Client: The target is MORN repeat-containing protein 5 from Thalassiosirophycidae, possibly just one domain of it: MDSSKNNQRPTEEQRPRSLSVENSNYTIAGIKGKYTGEINQEGKPHGSGSFVREHGGITYVGEWRDGGRVREGAYYNGGRLLGNVVWE

The starting antibody Fv, numbered sequentially along each chain, is: VH: EVQLVESGGGLVKPGGSLRLSCAASGFRFRFFIMHWVRQAPGKGLEWVSSIRHDDNNAYYADSVKGRFTISRDNSGNSLFLQMNSLRVEDTAVYYCARLQVLSLDFPGVKVENNWGQGTLVTVSS VL: QSVLTQTPSASGTPGQRVTISCSGSRSILGRNFVYWFQQFPGAAPQLLIYRNNERPSGVPARFSGSKSDTSASLAISGLRSEDEAHYYCAAFDDSLNRWVFGGGTKVTVL

Here is the predicted structure of the unmutated complex.
Amino acid sequence: MDSSKNNQRPTEEQRPRSLSVENSNYTIAGIKGKYTGEINQEGKPHGSGSFVREHGGITYVGEWRDGGRVREGAYYNGGRLLGNVVWE
Amino acid sequence: EVQLVESGGGLVKPGGSLRLSCAASGFRFRFFIMHWVRQAPGKGLEWVSSIRHDDNNAYYADSVKGRFTISRDNSGNSLFLQMNSLRVEDTAVYYCARLQVLSLDFPGVKVENNWGQGTLVTVSS
Amino acid sequence: QSVLTQTPSASGTPGQRVTISCSGSRSILGRNFVYWFQQFPGAAPQLLIYRNNERPSGVPARFSGSKSDTSASLAISGLRSEDEAHYYCAAFDDSLNRWVFGGGTKVTVL
Repeated sequence: MDSSKNNQRPTEEQRPRSLSVENSNYTIAGIKGKYTGEINQEGKPHGSGSFVREHGGITYVGEWRDGGRVREGAYYNGGRLLGNVVWE
Repeated sequence: EVQLVESGGGLVKPGGSLRLSCAASGFRFRFFIMHWVRQAPGKGLEWVSSIRHDDNNAYYADSVKGRFTISRDNSGNSLFLQMNSLRVEDTAVYYCARLQVLSLDFPGVKVENNWGQGTLVTVSS
Repeated sequence: QSVLTQTPSASGTPGQRVTISCSGSRSILGRNFVYWFQQFPGAAPQLLIYRNNERPSGVPARFSGSKSDTSASLAISGLRSEDEAHYYCAAFDDSLNRWVFGGGTKVTVL
């Protein structure tokens, strides 16, 4: 279990340090896989990151906010681009 | 508003070099595969090169492999094409493009397709 | 090494239906969606059709598309003078991570 928690106090200039994980077990929208990237203080995907599904080899790379995918990203299967997404 | 603005075109002799730039704004450039597409005078569109969000995954048309290098600066929202050993047949308008691959149909996904105005490269003796 | 082949020209009078064809291999058209781009003289291309037959916002319903495993078609119903342009079919070959464009069709409004 990745139990990363906020271990930083806010600095006087509001310069938060990014928290991140590598190849860590996550379940996102009911799908198990490995996440690599930035997380928020609750340990949820937040910022830049990638998620490799446990089965099928599908990888998503993109932006995250509070555990959800936002803005722009891409889906790959291996090196093959499956598609680009721009979230509403 | 999404904008793509190319620069760096011009007149060059065969064997010469040029570096094209594309300034991107209005979207999260760093996560999008970006493309160069060219169009010789009076001719059709020809895909030249693409680059994924990292520089390790670049793709090239056979006609330019070994001579052209695509690159990107994600912090500066810029796409580049270094063109070496230029030939007369490289004469074209070069477009910077965001060409969304729309093979996936998720709810809440917008359709985005953007081209710059193009920059003319003329390779002539 | 896939090539998308288009007839080089098509014409019609205002109000007519014009159909543009695009042919290609099964390995490209059978596996991938077709896109259509419209290009006016002196301008950059614009997306006209994606996923074979879907229109982006702002594209009139008189533009429609279809695809089989080896061919694609763009139809322009109710042809108007402002439809005079070049039209390109395209596909993204996901096996090579590259775009492939057809040679283009010039539509002339008589």

Consultant: Every structure and binding effect here is inferred by computation rather than observed.

Client: H:R52G: keep or toss, binding-wise?

Consultant: Keep; predicted binding improves. In CDR-H2, H:R52 lies against the target's Y76, whereas glycine only grazes Y76 and L81. (Target residues go unprefixed; H: and L: mark the binder's heavy and light chains.) H:I33 now reaches G83, and both it and H:F31 gain backbone hydrogen bonds to N84, although H:V101 loses one. Removing the long side chain probably lets CDR-H1 settle closer. This becomes the current lead.

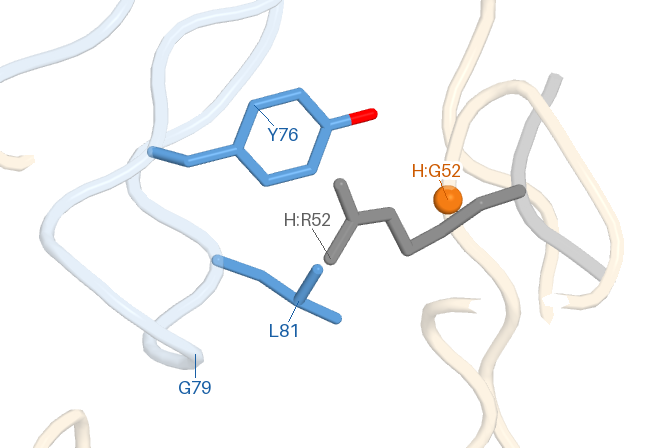
H:R52G near target Y76, G79 and L81, with the old side chain gray, the new one orange and target residues blue. The close-ups each come from a single predicted structure, whose polar contacts are dashed; only those that persist from model to model count as bonds in the text.

Client: Is H:H53F+L:F92W predicted to bind more strongly?

Consultant: No, it appears to bind far more weakly. In the current lead, H:H53 touches V61 and hydrogen-bonds to Y76, while L:F92 in CDR-L3 rests against L81. Phenylalanine lacks histidine's polar nitrogens, and tryptophan needs more room, but the variant cannot be placed reliably on the target, so neither explanation can be checked.

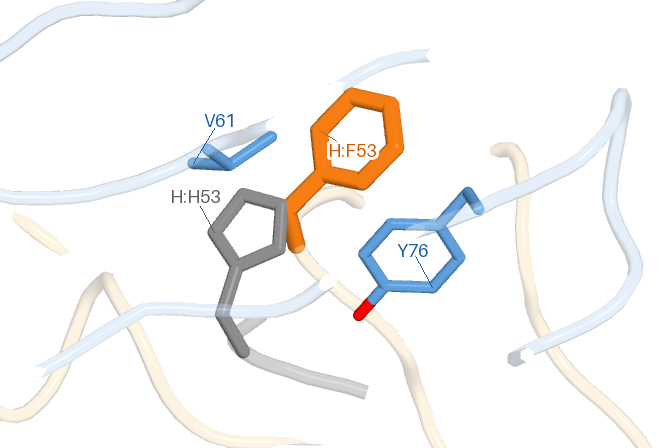
H:H53F with target V61 and Y76.

Client: Is binding enhanced by H:F32Q?

Consultant: Yes, greatly enhanced in the prediction. H:F32 in CDR-H1 contacts E72, N84 and V86. Glutamine gives up V86 but hydrogen-bonds to the backbone of G73, while H:I33 gains Y76 and H:R98 forms a salt bridge with E72. An amide can satisfy exposed strand backbone as a phenyl ring cannot, which likely explains the gain. The change joins the current lead.

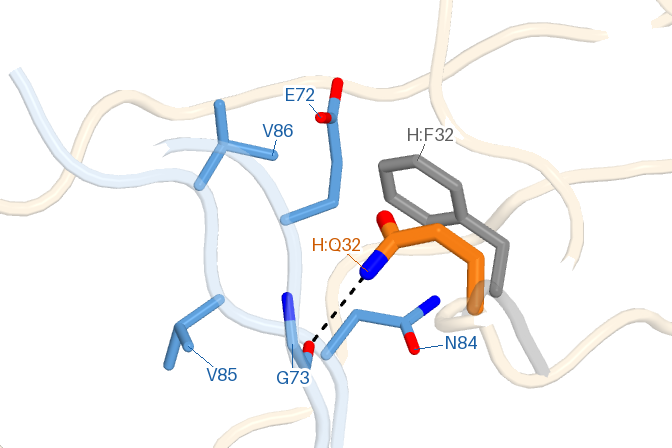
H:F32Q with target E72, G73, N84, V85 and V86.

Client: Does H:I33V+H:G52N bind less well than the current lead?

Consultant: Yes, less well, as modelled. H:I33 nestles among A74, Y76, L81, G83 and N84; valine retains only L81 and loses the backbone hydrogen bond to N84. Asparagine puts a side chain back against Y76. Either the thinner packing or the added bulk could be responsible.

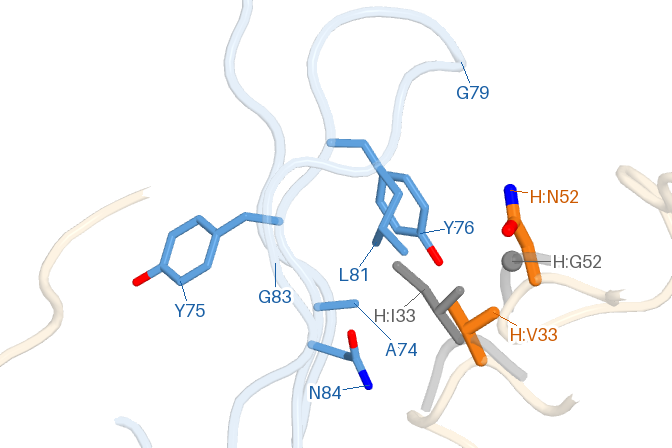
H:I33V+H:G52N with target A74, Y76, L81, G83 and N84.

Client: Does H:F31Y bind more tightly or more loosely?

Consultant: More loosely, by prediction. H:F31 spreads across S48, V61, G62, E63 and E72. Tyrosine hydrogen-bonds to S48 but loses V61, and the backbone pairing of H:V101 with N84 disappears. Accommodating the hydroxyl seems to cost more than its bond returns.

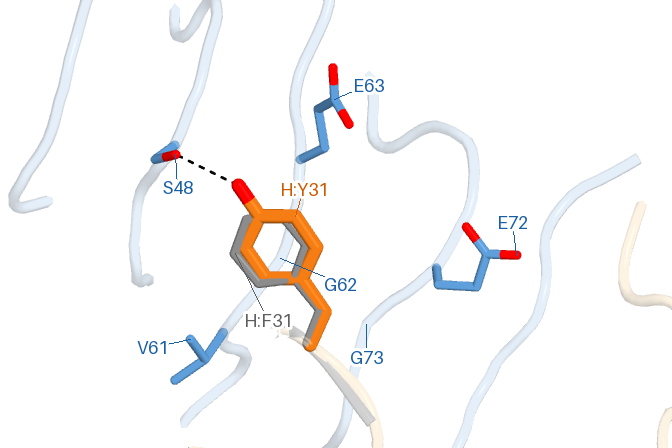
H:F31Y with target S48, V61, G62, E63 and E72.

Client: H:I33V+H:G108N: keep or toss?

Consultant: Toss; computed binding worsens sharply. Valine holds on to L81 and N84 but loses A74, Y76 and G83, and the salt bridge from H:R28 to E63 goes. In CDR-H3, asparagine preserves glycine's backbone bond to E88. The lost contacts cast suspicion on valine, though it is again not tested alone.

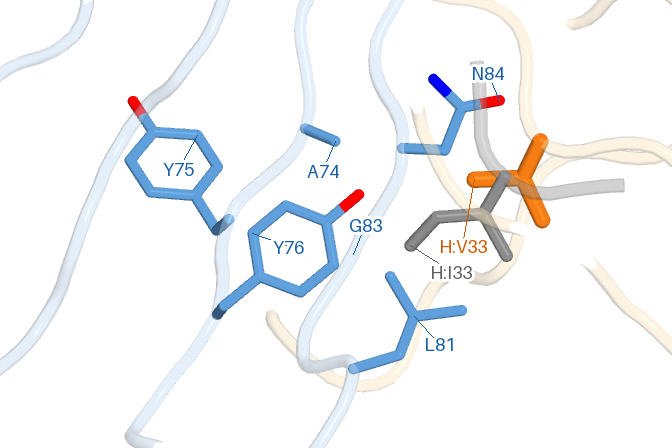
H:I33V with target A74, Y76, L81, G83 and N84.

Client: Is H:F27R+H:L104I predicted to bind more strongly?

Consultant: No, it appears weaker. H:F27 only brushes E72, and arginine there brings a positive charge close to the target's R71. In CDR-H3, position H:104 trades I58 for Y75. The salt bridges from H:R28 to E63 and H:R98 to E72 both vanish. Disturbed charge pairing is a plausible cause, but the two changes cannot be separated.

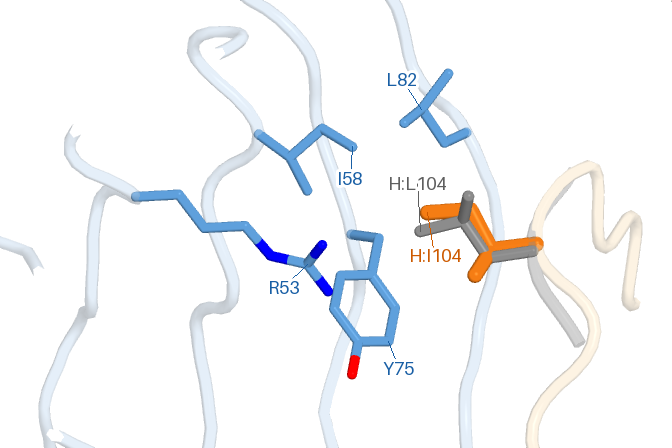
H:L104I with target R53, I58, Y75 and L82.

Client: Is binding enhanced by H:G52Q?

Consultant: No, the prediction is greatly diminished binding. Glutamine leans on Y76, which glycine hardly reaches, and H:I33 loses both A74 and Y76. Arginine, asparagine and glutamine all contact Y76 from here, and each design carrying one fares worse than its glycine counterpart. The position probably serves best by leaving room.

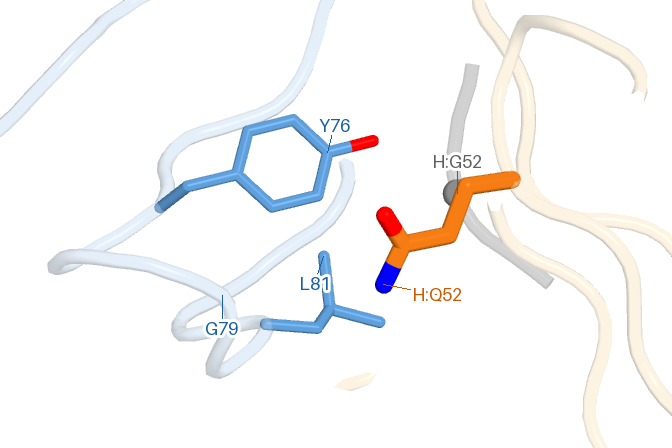
H:G52Q with target Y76, G79 and L81.

Client: Does H:S50N bind less well than the current lead?

Consultant: Yes, less well in the model. H:S50 in CDR-H2 just skims L81; asparagine presses against it, and H:N57 gains contact with it too. Polar amides may be poor partners for that leucine, though the contacts alone don't explain the decline.

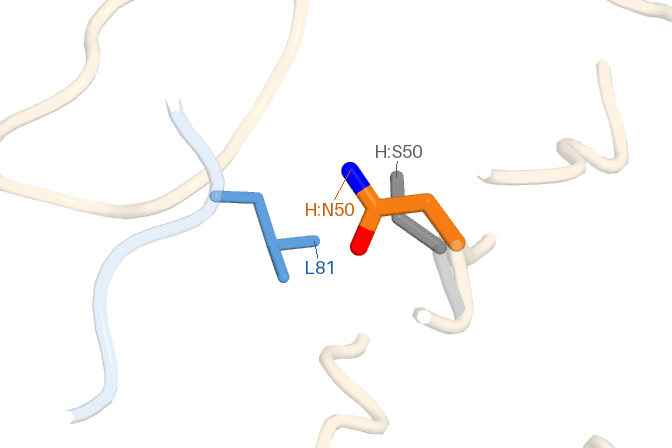
H:S50N with target L81.

Client: Is H:R30H a tighter or a looser binder?

Consultant: Neither; it is expected to bind about as well. H:R30 in CDR-H1 makes only glancing contact with S48, and histidine makes no lasting contact, so little seems to be at stake. The current lead keeps arginine.

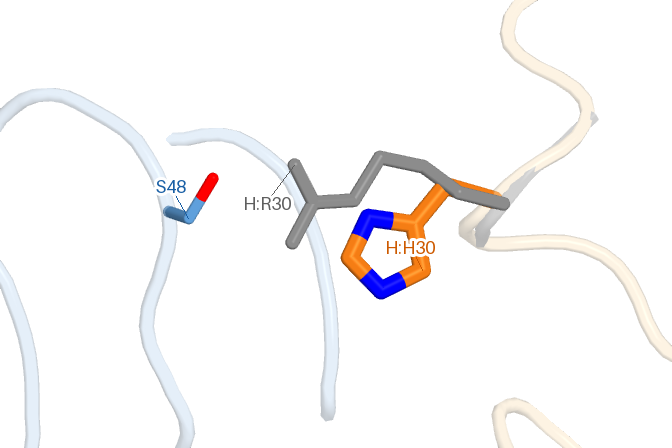
H:R30H with target S48.

Client: H:S103L+H:F106E: keep or toss?

Consultant: Keep; predicted binding improves. Both sit in CDR-H3. Leucine makes a hydrophobic contact with L82, which serine scarcely reaches. H:F106 lies against Y75 and W87; glutamate gives up W87, hydrogen-bonds to Y75 and forms a salt bridge with R53. H:L104 also gains Y75. Each change suits its neighbors, so the credit stays with the pair, and both enter the current lead.

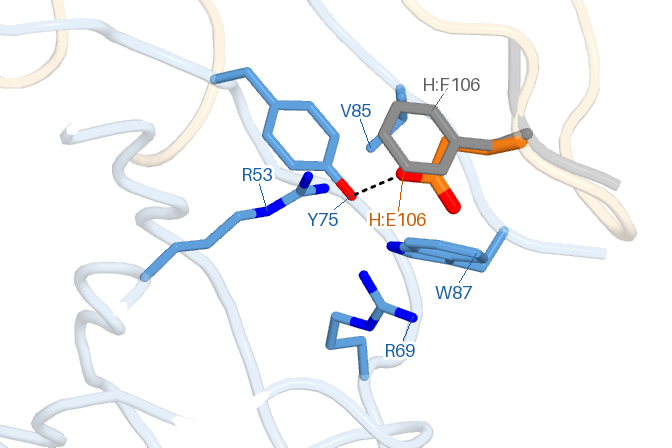
H:F106E with target R53, Y75, V85 and W87.

Client: Is H:P107L+H:K110G predicted to bind more strongly?

Consultant: No, it appears to bind more weakly. Neither proline nor leucine at H:107 has much contact. H:K110, however, pairs its backbone with V86 and lies along V86 and E88, and glycine loses nearly all of that. H:V109 takes over the V86 pairing, while H:G108 loses its bond to E88. This suggests that CDR-H3 slips along the target strand, perhaps because removing proline and adding glycine both loosen the loop.

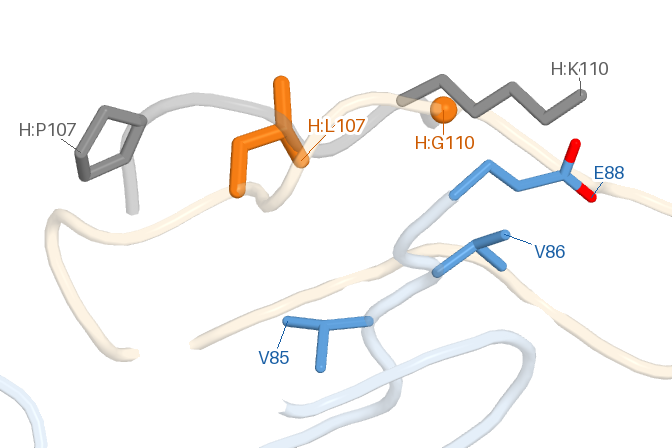
H:P107L+H:K110G with target V85, V86 and E88.

Client: Is binding enhanced by H:V109H?

Consultant: No, it is essentially unaltered in the prediction. Histidine covers V85 and W87 as valine does, so this spot apparently accepts a larger, more polar side chain. H:L103 loses L82 without evident cost. Valine stays.

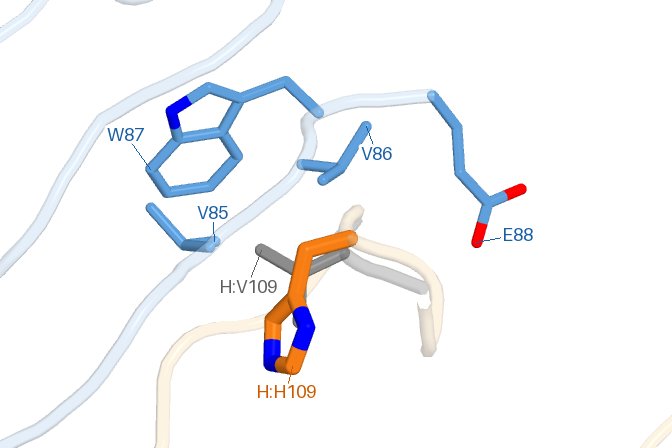
H:V109H with target V85, V86, W87 and E88.

Client: Does L:N97I bind less well than the current lead?

Consultant: Yes, it is predicted to bind far less well. L:N97 in CDR-L3 hydrogen-bonds to the backbone of G79 and L81. Isoleucine touches R80 and L81, but its side chain cannot make those bonds. H:N57 and H:Y59 pick them up, yet H:Q32 loses its bond to G73. The asparagine likely helps position the whole binder.

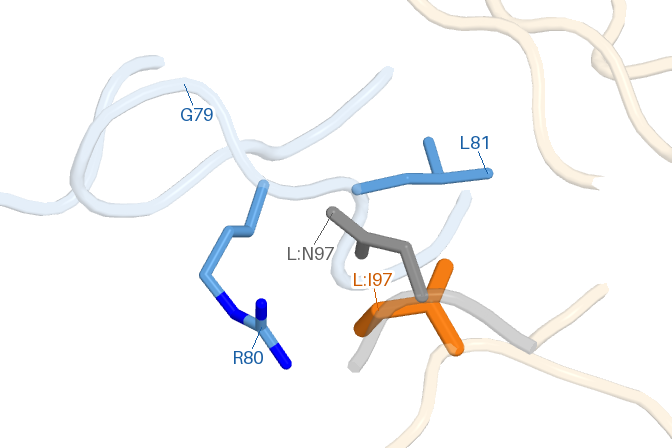
L:N97I with target G79, R80 and L81.

Client: Does L:F92V bind more tightly or more loosely?

Consultant: Neither; modelled binding is about the same. Valine loses phenylalanine's contact with L81, and H:E106 loses its salt bridge with R53. Meanwhile H:Q100 engages L81 and H:L102 meets L82, which may compensate. Phenylalanine stays, though it appears dispensable.

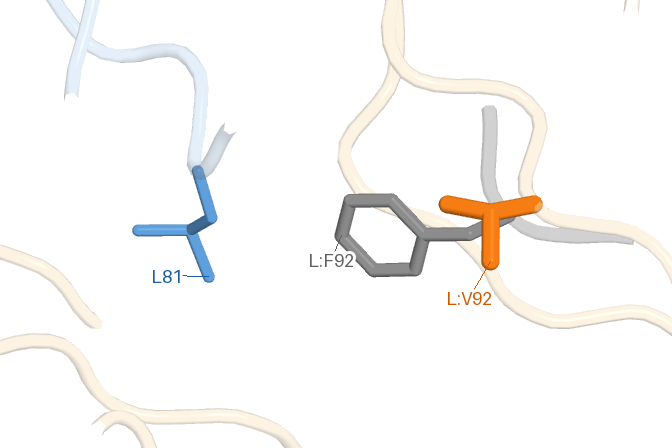
L:F92V with target L81.

Client: H:I33W: keep or toss?

Consultant: Toss; predicted binding worsens greatly. Tryptophan hydrogen-bonds to Y76 and still touches L81, but loses isoleucine's contacts with A74, G83 and N84. The bonds from H:Q32 to G73 and from the H:H53 backbone to Y76 also go. The ring is probably too large and holds CDR-H1 away. Together with the valine steps, this suggests a recess sized for isoleucine.

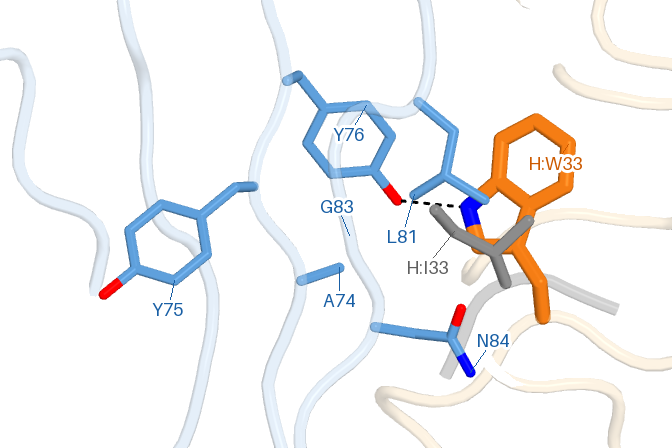
H:I33W with target A74, Y76, L81, G83 and N84.

Client: Is H:L103Y predicted to bind more strongly?

Consultant: No, it appears comparable. Tyrosine keeps leucine's contact with L82 and extends to I58 and Y75, while L:N97 loses its bond to G79. There seems to be room for a ring here, but no net reward, so leucine stays.

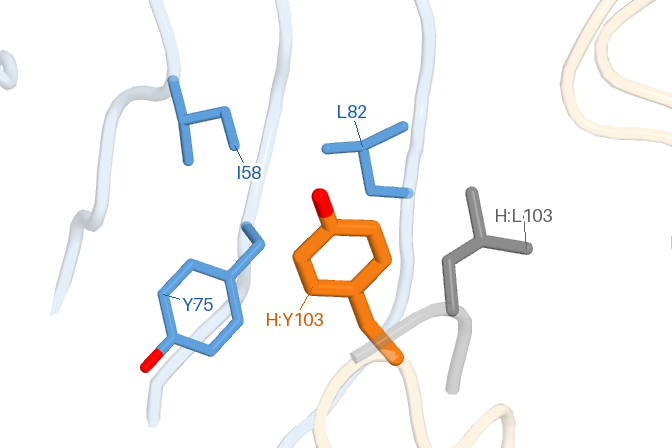
H:L103Y with target I58, Y75 and L82.

Client: Is binding enhanced by H:F31R+H:G108A?

Consultant: No, computed binding is greatly diminished. Of the patch that H:F31 covers, arginine retains only E72, and it forms no salt bridge despite the nearby glutamates. Alanine at H:108 loses the backbone bond to E88, and H:E106 parts from R53. Both ends of the interface suffer, so neither change can be singled out.

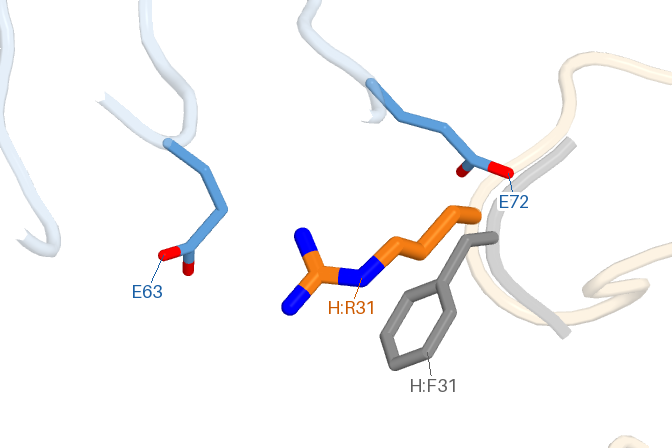
H:F31R with target E63 and E72, the old binder overlaid on the new pose.

Client: Which design is best overall?

Consultant: The one carrying H:F32Q+H:R52G+H:S103L+H:F106E. It is predicted to bind far better than the start, with a confidently modelled interface. Its sequence is: VH: EVQLVESGGGLVKPGGSLRLSCAASGFRFRFQIMHWVRQAPGKGLEWVSSIGHDDNNAYYADSVKGRFTISRDNSGNSLFLQMNSLRVEDTAVYYCARLQVLLLDEPGVKVENNWGQGTLVTVSS VL: QSVLTQTPSASGTPGQRVTISCSGSRSILGRNFVYWFQQFPGAAPQLLIYRNNERPSGVPARFSGSKSDTSASLAISGLRSEDEAHYYCAAFDDSLNRWVFGGGTKVTVL

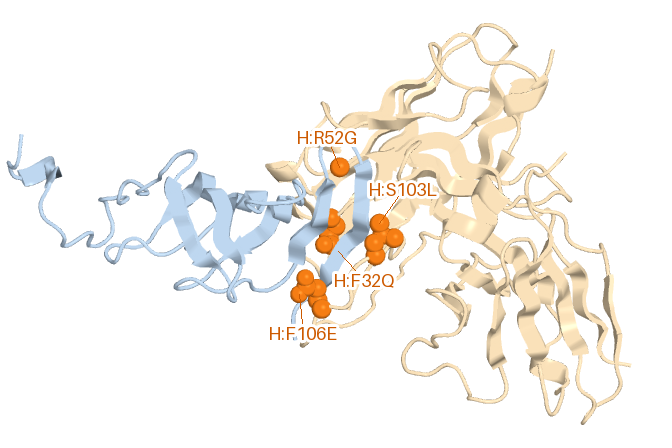
The whole final complex, with the target pale blue, the binder pale orange and the side chains that differ from the start as orange spheres.

Client: What does this target want from a binder?

Consultant: The predictions favor a close fit against its strands, with polar groups meeting exposed backbone. That means phenylalanine at H:31 over V61 and G62, glutamine at H:32 bonding to G73, and isoleucine at H:33 between A74, Y76 and L81, with glycine at H:52 leaving room. On the light chain, they favor asparagine at L:97 for the backbone of G79 and L81.

In CDR-H3, they favor a hydrophobic residue at H:103 beside L82 together with glutamate at H:106 near R53 and Y75, and intact backbone pairing from H:G108 and H:K110 to E88 and V86. The best design also retains salt bridges from H:R28, H:R98 and L:D94 to E63, E72 and R80, none tested directly. H:30, H:109 and L:92 tolerate the substitutions tried.

The predictions argue against added bulk at H:31, H:33, H:50 and H:52, and against a hydrophobic replacement at L:97. Less certainly, since the evidence comes from paired changes, they also disfavor shortening H:I33, placing more positive charge near R71 and loosening CDR-H3.